# Reading an antibody interface with a Pseudomonas CZB protein, swap by swap

The target is a CZB domain-containing protein from Pseudomonas: MSTVAEGSASVSALRSFCELAKLDHLIYKFRVYKVLFGVSQERGSDFTDHTHCRLGKWYREGDGALHYAHLAGYKDIDAPHAAVHRCAFDAIDAHASGDTAAMLKAVAEMESASLAVQEGLERVVASGEQSPSLLQRRRESEAQSR

The starting binder is an antibody Fv: VH: QVQLQESGPGLVKPSETLSLTCTVSGFGKPLEEWHWVRQAPGKGLEWLGVINDRGETEYNTPFTSRLTISVDTSKNQFSLKLSSVTAADTAVYYCAREDLWIIDHWGQGTLVTVSS VL: EIVLTQSPDFQSVTPKEKVTITCRASQSVLYNLHWYQQKPDQSPKLLIKHAAELESGIPSRFSGSGSGTDFTLTINSLEAEDAATYYCQQDYSSPYTFGQGTKLEIK

Modelled complex:
């Protein structure tokens, strides 16, 4: 009987995680740039792939998968998220081999994918904020409409 | 390693219902979904529809009036029924697993022929 | 519905050559484009996911690129075992759709 209160708490938790995920990826990109400018000694092996970062865990097996996967925008996050991490590895590898053209291309692709991730996260949060009752998800298996 | 195996009659008469079952190694991952895809002889792949382990479905538009996909988690099975079949429904039928939005494993396929 | 158009429909190629197959989407699918290989009388097999991510166990001569509407599958130094039909597939929006297929034969 507290569906509205549970929906509001879920929206707050979703918004809080969305902001955390954005910050994590901003820091991740900053770490990449520090390597590319010669300020950091980190290597590609010091960077996680998209399945082992905090967003990836939340998305695959965590609260995202359990509670938010039906919201608009959720599916849109995974492919560009994989691209952010892949392009980061490509940029670091190209930097290490002295291939400046490949490095710059990988960086441009990383930034484009990063924007798509942020847009997807915002769409998920906006969907929850506009309709808190959607966070108390109930599949309509006997009344499914297409 | 996930496993999928299609089973069902290989011959169906026109106007009857085609019925297939896919036996899977298990259900349980949050973002797993289960697909039916078919391929007419010498033709390309055609997506039919999808179901999750909660029974929620989505069908390709041409099939919405004839297709039912269902799941029985206690038997590790999901099923396809296609009503009012014609010769145009003759195809190899595949069941497949989607994990994290990607169809990554396919059954071996079963040929279903629609003929009198 | 998002239509995927592959090019070419058919190609006969010499071993060790580089092969390029394209897939064009009727509207943006972002990175939600995957490539499958289907050998005669076999089930499709996932090669590349998310446009460019090579699936585990797939030889490194396969690569993919692209985003949005234009995608490419590349096979560097083609081998005889690569004779197959190749399909692109999108899962950006329902219904999921496949390209019409590209059949490769080895001379």
């Amino acid at each position: 009987m507290s569906t509205v209160a549970e929906g509001s708490a879920s929206v707050s938790a979703l918004r809080s995680f969305c902001e955390l995920a954005k910050l994590d990826h901003l820091i991740y990109k900053f770490r990449v740039y520090k390597v590319l400018f010669g300020v950091s000694q980190e290597r590609g092996s010091d960077f996680t792939d998209h399945t082992h970062c905090r967003l990836g865990k939340w998305y695959r097996e965590g609260d995202g998968a359990l509670h938010y996967a039906h919201l608009a925008g959720y599916k849109d996050i995974d492919a560009p998220h994989a691209a952010v991490h892949r392009c980061a590895f490509d940029a670091i590898d190209a930097h290490a081999s002295g291939d400046t053209a490949a490095m710059l291309k990988a960086v441009a692709e990383m930034e484009s994918a990063s924007l798509a991730v942020q847009e997807g996260l915002e769409r998920v949060v906006a969907s929850g904020e506009q309709s808190p009752s959607l966070l108390q998800r109930r599949r309509e298996s006997e009344a499914q409409s297409r | 390693q996930v496993q999928l195996q299609e089973s069902g009659p290989g011959l169906v008469k026109p106007s009857e219902t085609l019925s297939l079952t896919c036996t899977v190694s298990g259900f349980g991952k949050p973002l797993e979904e289960w697909h039916w895809v078919r391929q007419a002889p010498g033709k390309g792949l055609e997506w039919l529809g999808v179901i999750n382990d909660r029974g929620e479905t989505e069908y390709n538009t041409p099939f919405t009036s004839r297709l039912t996909i269902s799941v029985d988690t206690s038997k590790n099975q999901f099923s396809l029924k296609l009503s009012s079949v014609t010769a145009a429904d003759t195809a190899v039928y595949y069941c497949a697993r989607e994990d994290l939005w990607i169809i990554d494993h396919w059954g071996q396929g079963t040929l279903v022929t629609v003929s009198s | 519905e998002i239509v995927l158009t592959q090019s070419p429909d058919f190609q006969s190629v010499t071993p060790k050559e580089k092969v390029t197959i394209t897939c064009r989407a009727s509207q943006s699918v972002l990175y939600n484009l995957h490539w499958y290989q289907q050998k005669p009388d076999q089930s499709p097999k996932l090669l590349i996911k998310h446009a460019a991510e090579l699936e585990s166990g797939i030889p490194s001569r396969f690569s993919g690129s692209g985003s949005g509407t234009d995608f490419t599958l590349t096979i560097n130094s083609l081998e005889a075992e690569d004779a197959a039909t190749y399909y692109c597939q999108q899962d950006y929006s329902s219904p999921y759709t496949f390209g019409q297929g590209t059949k490769l034969e080895i001379k």

The site is largely helical. VH meets the target around Tyr59, Arg60, Ala65 and Tyr74, while VL reaches the charged Lys75 and Asp78 and a patch of small nonpolar residues: Ala79, Pro80, Ala83 and Ala113. Binder residues are marked VH or VL, and numbering runs sequentially along each chain.

Every structure and outcome here is computed, and none reflects a measured affinity. Each variant is built on and compared with the working design, the best so far.

## 1. VL D91E

With VL D91E, predicted binding is weaker. VL Asp91, in CDR-L3, rests against target Lys75 and makes a backbone hydrogen bond with it. Glutamate keeps the charge and adds a methylene, but the variant has no reliable pose, so its contacts cannot explain the loss.

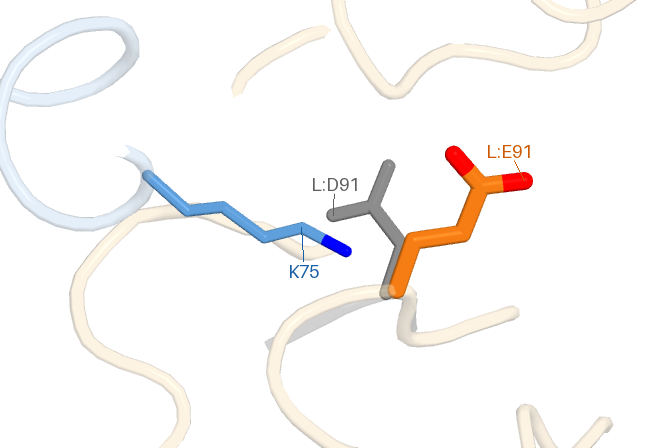
VL D91E beside target Lys75, with the old side chain gray, the new one orange and the target blue. Only one of the repeated predictions is pictured each time, with dashes for its possible hydrogen bonds; the description keeps to bonds found in a majority of the models.

## 2. VH E56L / VL Y31I

The pair VH E56L / VL Y31I scores below the working design. VH Glu56 lies against target Arg139, and VL Tyr31 covers the alanine and proline patch. The swaps remove a charge and an aromatic ring. Neither replacement is placed with confidence, and either could be responsible.

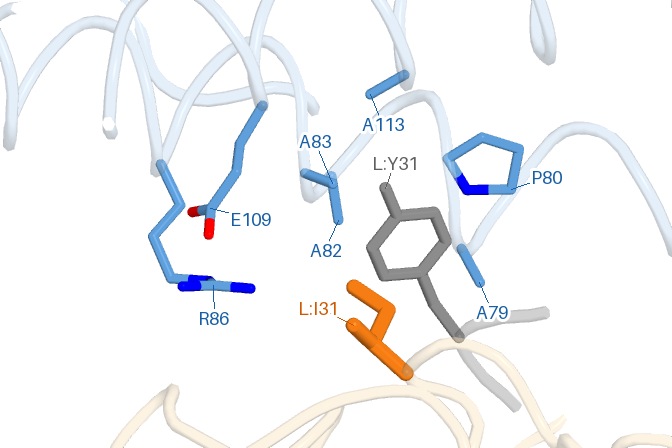
VL Y31I with target Ala79, Pro80, Ala83 and Ala113.

## 3. VL H50Y

VL H50Y is predicted to destabilize the complex. In CDR-L2, VL His50 hydrogen bonds to target Asp78 and touches Ala79 and Ala82. The longer tyrosine may be unable to reproduce that geometry, though its position is uncertain.

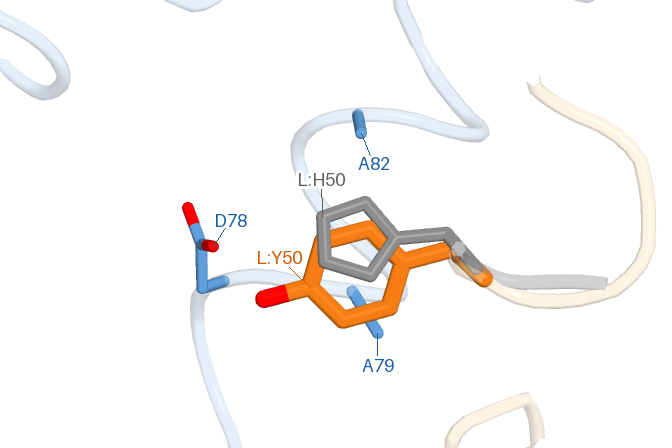
VL H50Y laid onto the working design's pose, near target Asp78, Ala79 and Ala82.

## 4. VH E56Q

The VH E56Q variant is predicted to bind more weakly. Glutamine keeps roughly the shape of VH Glu56, in CDR-H2, without its charge. That suggests attraction to target Arg139 helps the starting design, but there is no dependable new pose to confirm it.

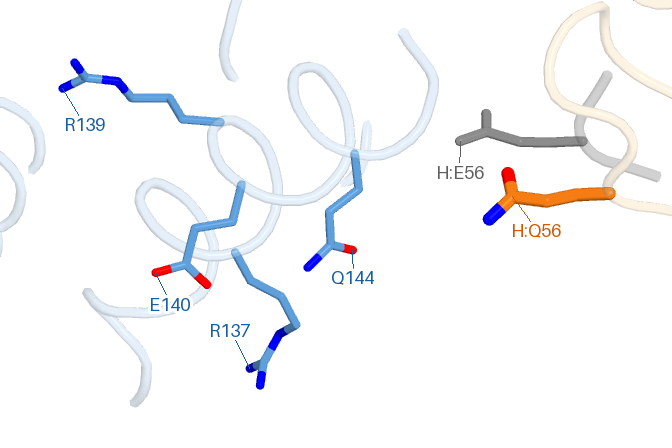
VH E56Q near target Arg137, Arg139, Glu140 and Gln144.

## 5. VL Y31S

VL Y31S scores below the working design. The CDR-L1 tyrosine spans target Ala79, Pro80, Ala83 and Ala113, whose small side chains leave room for a broad ring. Serine probably covers too little of this surface, although the model does not settle on where it sits.

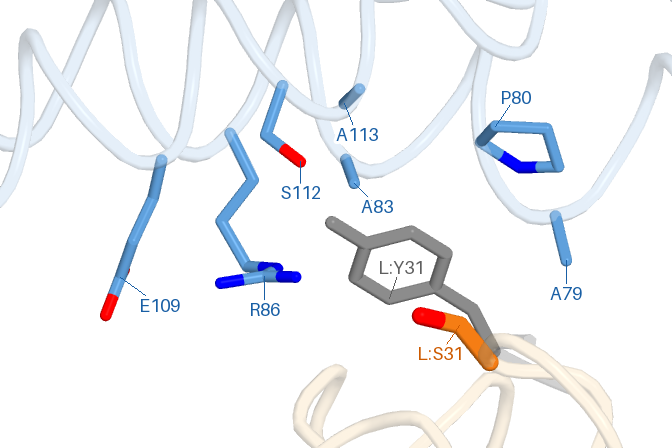
VL Y31S laid onto the working design's pose, over target Ala79, Pro80, Ala83 and Ala113.

## 6. VH G55Y / VH W101V

Predicted binding is weaker for VH G55Y / VH W101V. VH Gly55 has no consistent target contact, whereas VH Trp101, in CDR-H3, hydrogen bonds to target Tyr59 and nestles among Tyr59, Tyr74, Lys75 and Asp78. Losing the indole is a plausible cause, but the swaps are not separated and the new pose is unclear.

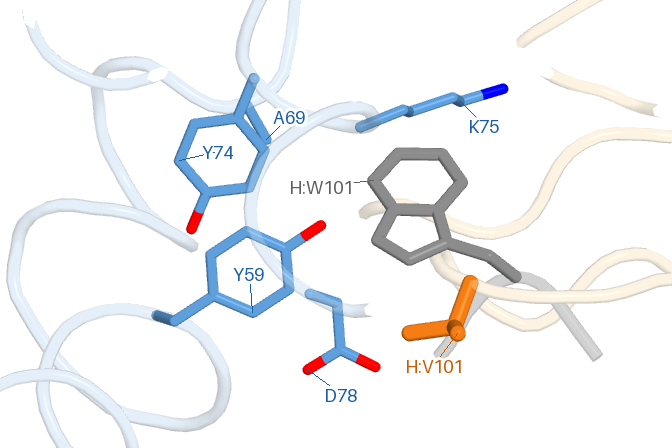
VH W101V among target Tyr59, Tyr74, Lys75 and Asp78.

## 7. VL Y92K

With VL Y92K, predicted binding is far stronger, and this becomes the working design. VL Tyr92, in CDR-L3, only grazes target Asp76. Lysine forms a salt bridge with it, so the gain likely comes from giving that carboxylate a flexible, positively charged partner.

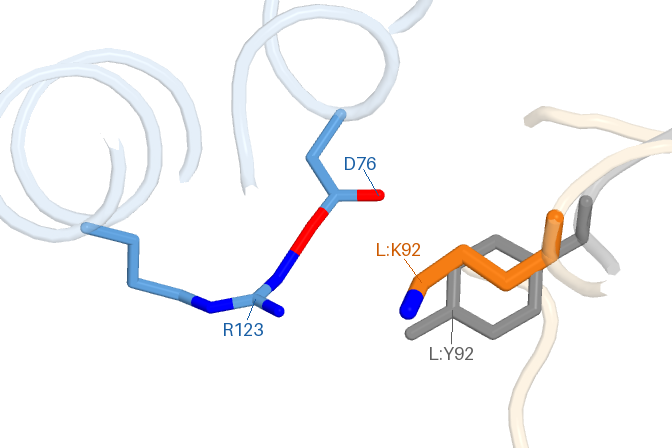
VL Y92K with target Asp76 and Arg123.

## 8. VH L31W

VH L31W scores far below the working design. VH Leu31, in CDR-H1, makes a nonpolar contact with target Ala65. Tryptophan may be too bulky for the space, though without a trustworthy pose that remains a guess.

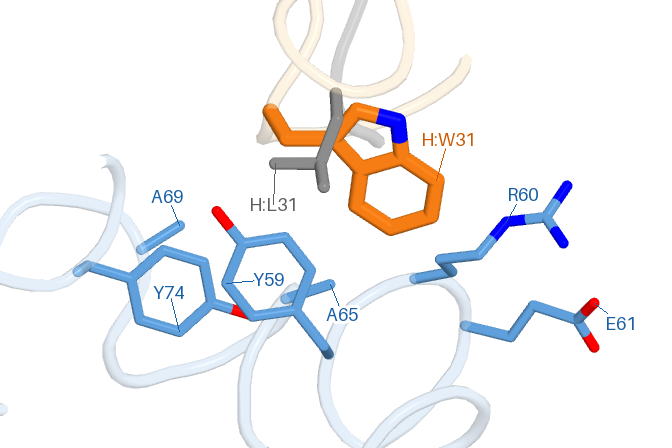
VH L31W near target Tyr59, Ala65, Ala69 and Tyr74.

## 9. VH L31F

VH L31F leaves predicted binding about the same, so leucine stays. Phenylalanine keeps the contact with target Ala65 and also reaches Ala69 and Tyr74. A single ring appears to fit, but touching more residues brings no clear benefit.

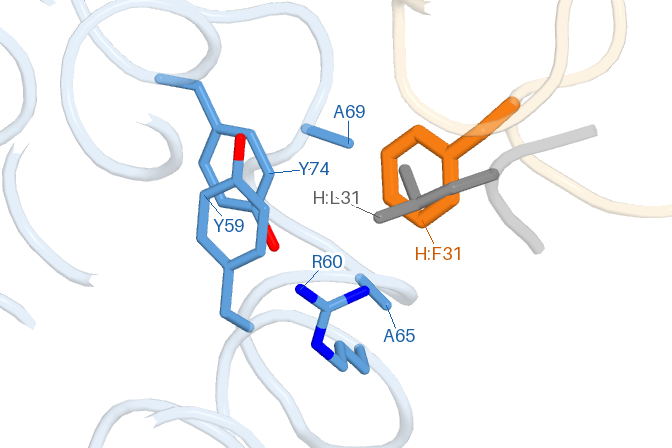
VH L31F near target Ala65, Ala69 and Tyr74.

## 10. VL Y31G

The VL Y31G variant is predicted to bind far more weakly. Glycine has no side chain to replace the tyrosine over target Ala79, Pro80, Ala83 and Ala113. The pose is unresolved, but the result agrees with the serine variant in suggesting that this patch needs covering.

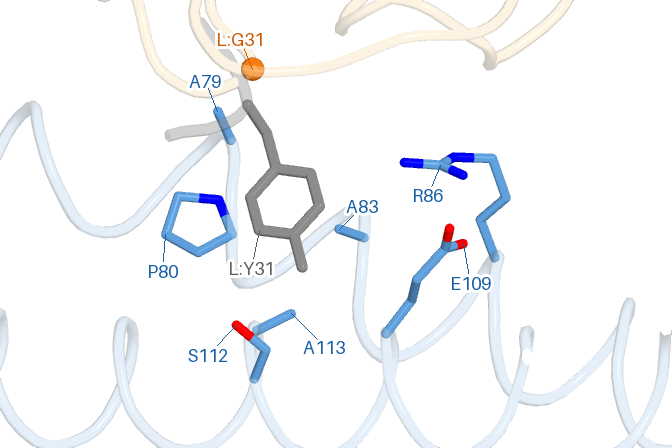
VL Y31G over target Ala79, Pro80, Ala83 and Ala113.

## 11. VL K92H

VL K92H weakens predicted binding. The salt bridge from VL Lys92 to target Asp76 gives way to a glancing contact. Histidine is shorter and mostly uncharged at neutral pH, which supports the idea that reach and positive charge matter here.

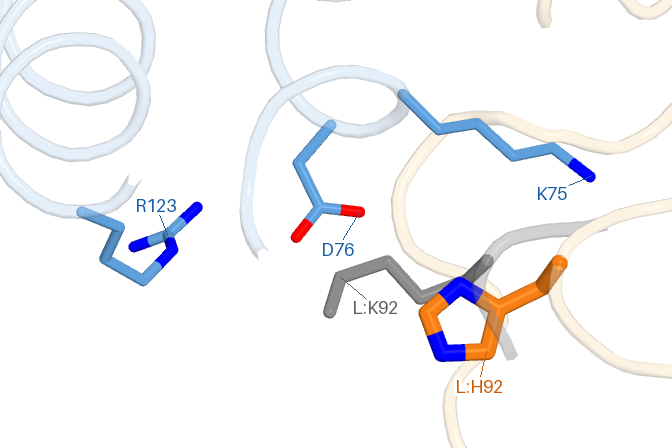
VL K92H with target Lys75, Asp76 and Arg123.

## 12. VL D91E

VL D91E, now made alongside VL Lys92, scores above the working design and is carried forward. Glutamate keeps aspartate's packing and backbone hydrogen bond with target Lys75 and adds a salt bridge, plausibly through its extra length.

The same swap scores below the start in variant 1, where VL position 92 is tyrosine. Perhaps the neighboring bridge to target Asp76 holds the loop where glutamate can be useful.

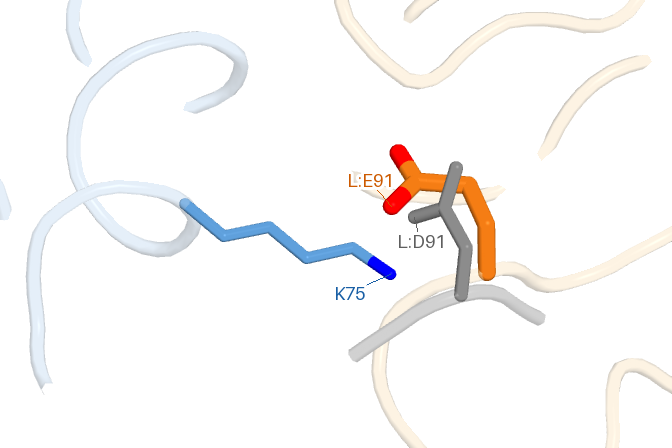
VL D91E next to target Lys75.

## 13. VH E98G / VL N32S

Together, VH E98G / VL N32S are predicted to stabilize the complex, and both join the working design. VH position 98 has no lasting target contact before or after. VL Asn32 brushes target Lys75 and Ala79, while serine brushes only Ala79. Elsewhere, VL Tyr96 loses its hydrogen bond to target Lys75. These contacts do not explain the gain, and neither swap can be credited alone.

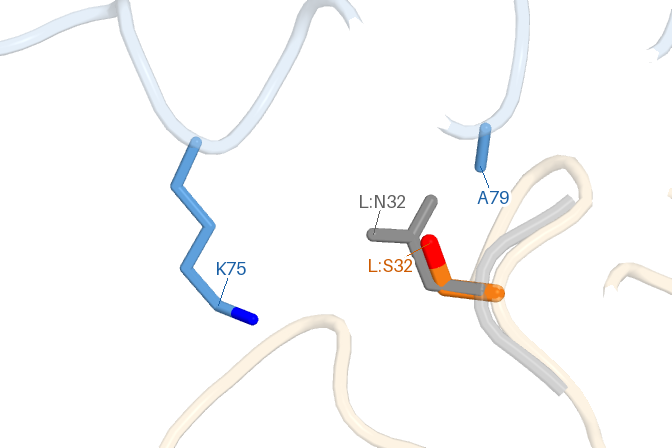
VL N32S beside target Lys75 and Ala79.

## 14. VL Y31G / VL E55H

Predicted binding is far weaker with VL Y31G / VL E55H. VL Tyr31 now touches target Glu109 as well as the nonpolar patch, while VL Glu55 has no regular partner on the target. Neither new residue is reliably positioned. Given variant 10, losing the ring could be enough to account for the drop.

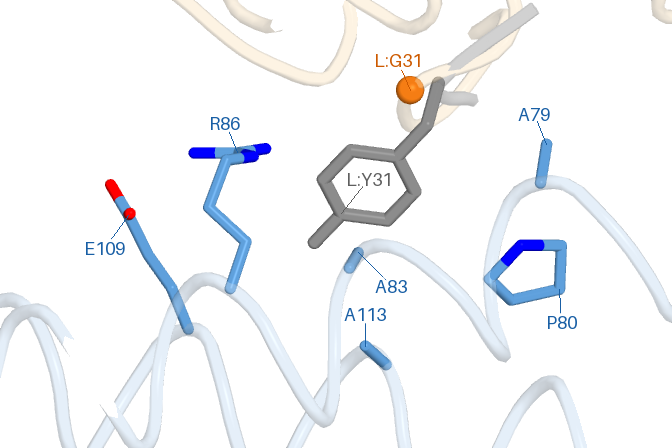
VL Y31G with target Ala79, Pro80, Ala83, Glu109 and Ala113.

## 15. VH L100G / VL Y31E

VH L100G / VL Y31E scores far below the working design. VH Leu100, in CDR-H3, leans on target Tyr59 and Arg60, whereas glycine only skims Arg60 and Asp78. VL Glu31 keeps just a faint contact with target Ala79, and its charge probably suits neither the nonpolar patch nor nearby Glu109.

The pose also shifts, breaking a salt bridge from VH Asp99 to target Arg60 and separating the like charges of VH Lys29 and that arginine. Both swaps may contribute.

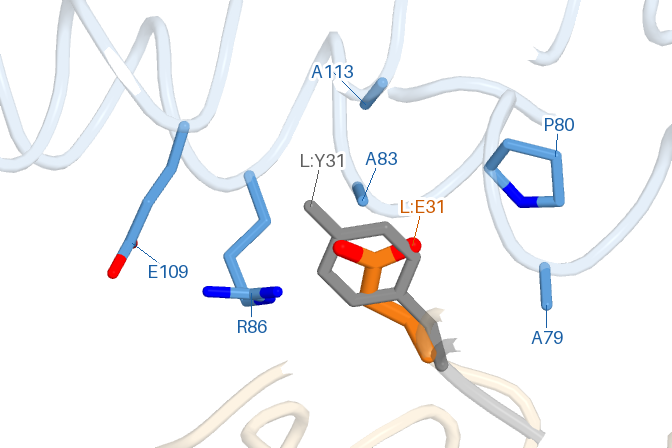
VL Y31E with target Ala79, Pro80, Ala83 and Glu109.

## 16. VH L100Y / VL E91M

VH L100Y / VL E91M scores about level with the working design and is not kept. VH Tyr100 gives up leucine's contact with target Tyr59, but stays against Arg60 and hydrogen bonds to its backbone. VL Met91 hardly reaches target Lys75, losing glutamate's salt bridge and backbone hydrogen bond.

Elsewhere, VH Trp101 gains contact with target Asp78, and VL Tyr96 regains its hydrogen bond to Lys75. Target Arg60 loses both its bridge to VH Asp99 and its like-charged neighbor VH Lys29. Gains and losses may simply cancel.

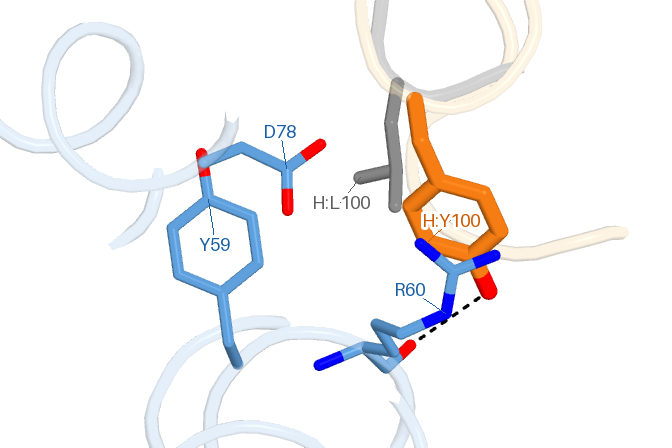
VH L100Y with target Tyr59, Arg60 and Asp78.

## 17. VL Y31W / VL E55V

The VL Y31W / VL E55V variant is predicted to bind more tightly, and both swaps are kept. VL Trp31 retains tyrosine's contacts, extends to target Ser112 and hydrogen bonds to Glu109. VL position 55 has no steady target contact as either residue. The broader ring is an attractive explanation, but no variant tests it alone.

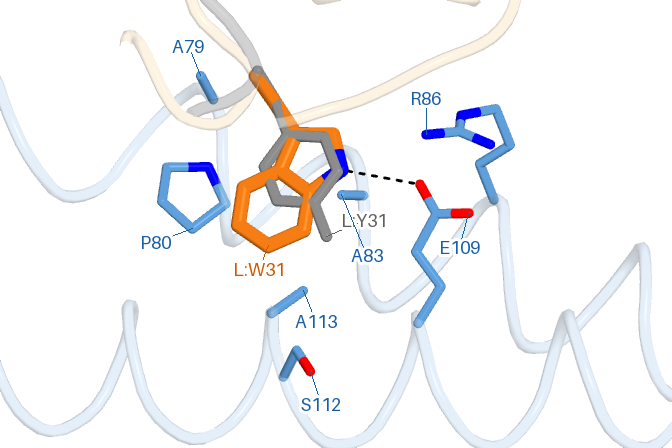
VL Y31W over target Ala79, Pro80, Ala83, Glu109, Ser112 and Ala113.

## What this target wants

Variant 17 is the best overall and scores far above the start. It carries VH E98G and VL Y31W/N32S/E55V/D91E/Y92K, and its interface is modelled with confidence.

Its sequence is: VH: QVQLQESGPGLVKPSETLSLTCTVSGFGKPLEEWHWVRQAPGKGLEWLGVINDRGETEYNTPFTSRLTISVDTSKNQFSLKLSSVTAADTAVYYCARGDLWIIDHWGQGTLVTVSS VL: EIVLTQSPDFQSVTPKEKVTITCRASQSVLWSLHWYQQKPDQSPKLLIKHAAELVSGIPSRFSGSGSGTDFTLTINSLEAEDAATYYCQQEKSSPYTFGQGTKLEIK

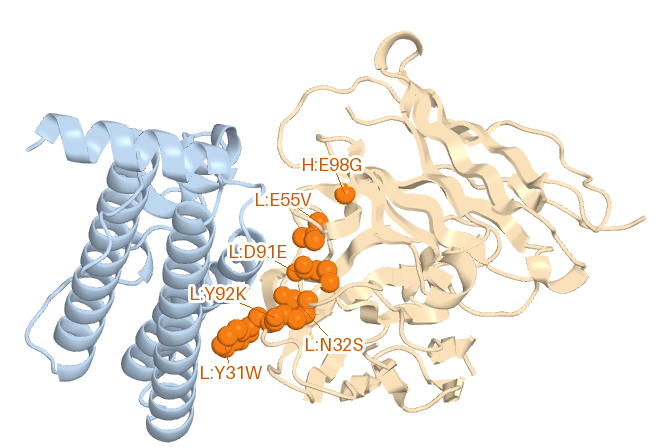
The final complex, with the target pale blue, the binder pale orange and side chains that differ from the start as orange spheres.

The predictions favor complementary charges in CDR-L3. The clearest case is VL Lys92 opposite target Asp76. With it in place, VL Glu91 opposite Lys75 also helps, though methionine is tolerated there alongside VH Tyr100. Over the target's alanine and proline patch, they favor a large aromatic at VL position 31, with VL His50 retained for its hydrogen bond to Asp78.

On the VH side, the modelled interface rests on hydrophobic packing: leucine or phenylalanine at position 31 against target Ala65, Leu100 against Tyr59 and Arg60, and Trp101 against Tyr59, Tyr74 and Lys75. The evidence for the last two comes only from paired swaps.

The predictions argue against small residues at VL 31, tryptophan at VH 31, tyrosine at VL 50, giving up lysine at VL 92 and, at least in the starting design, neutralizing VH Glu56. They also favor retesting a swap once its neighbor changes, as VL D91E shows.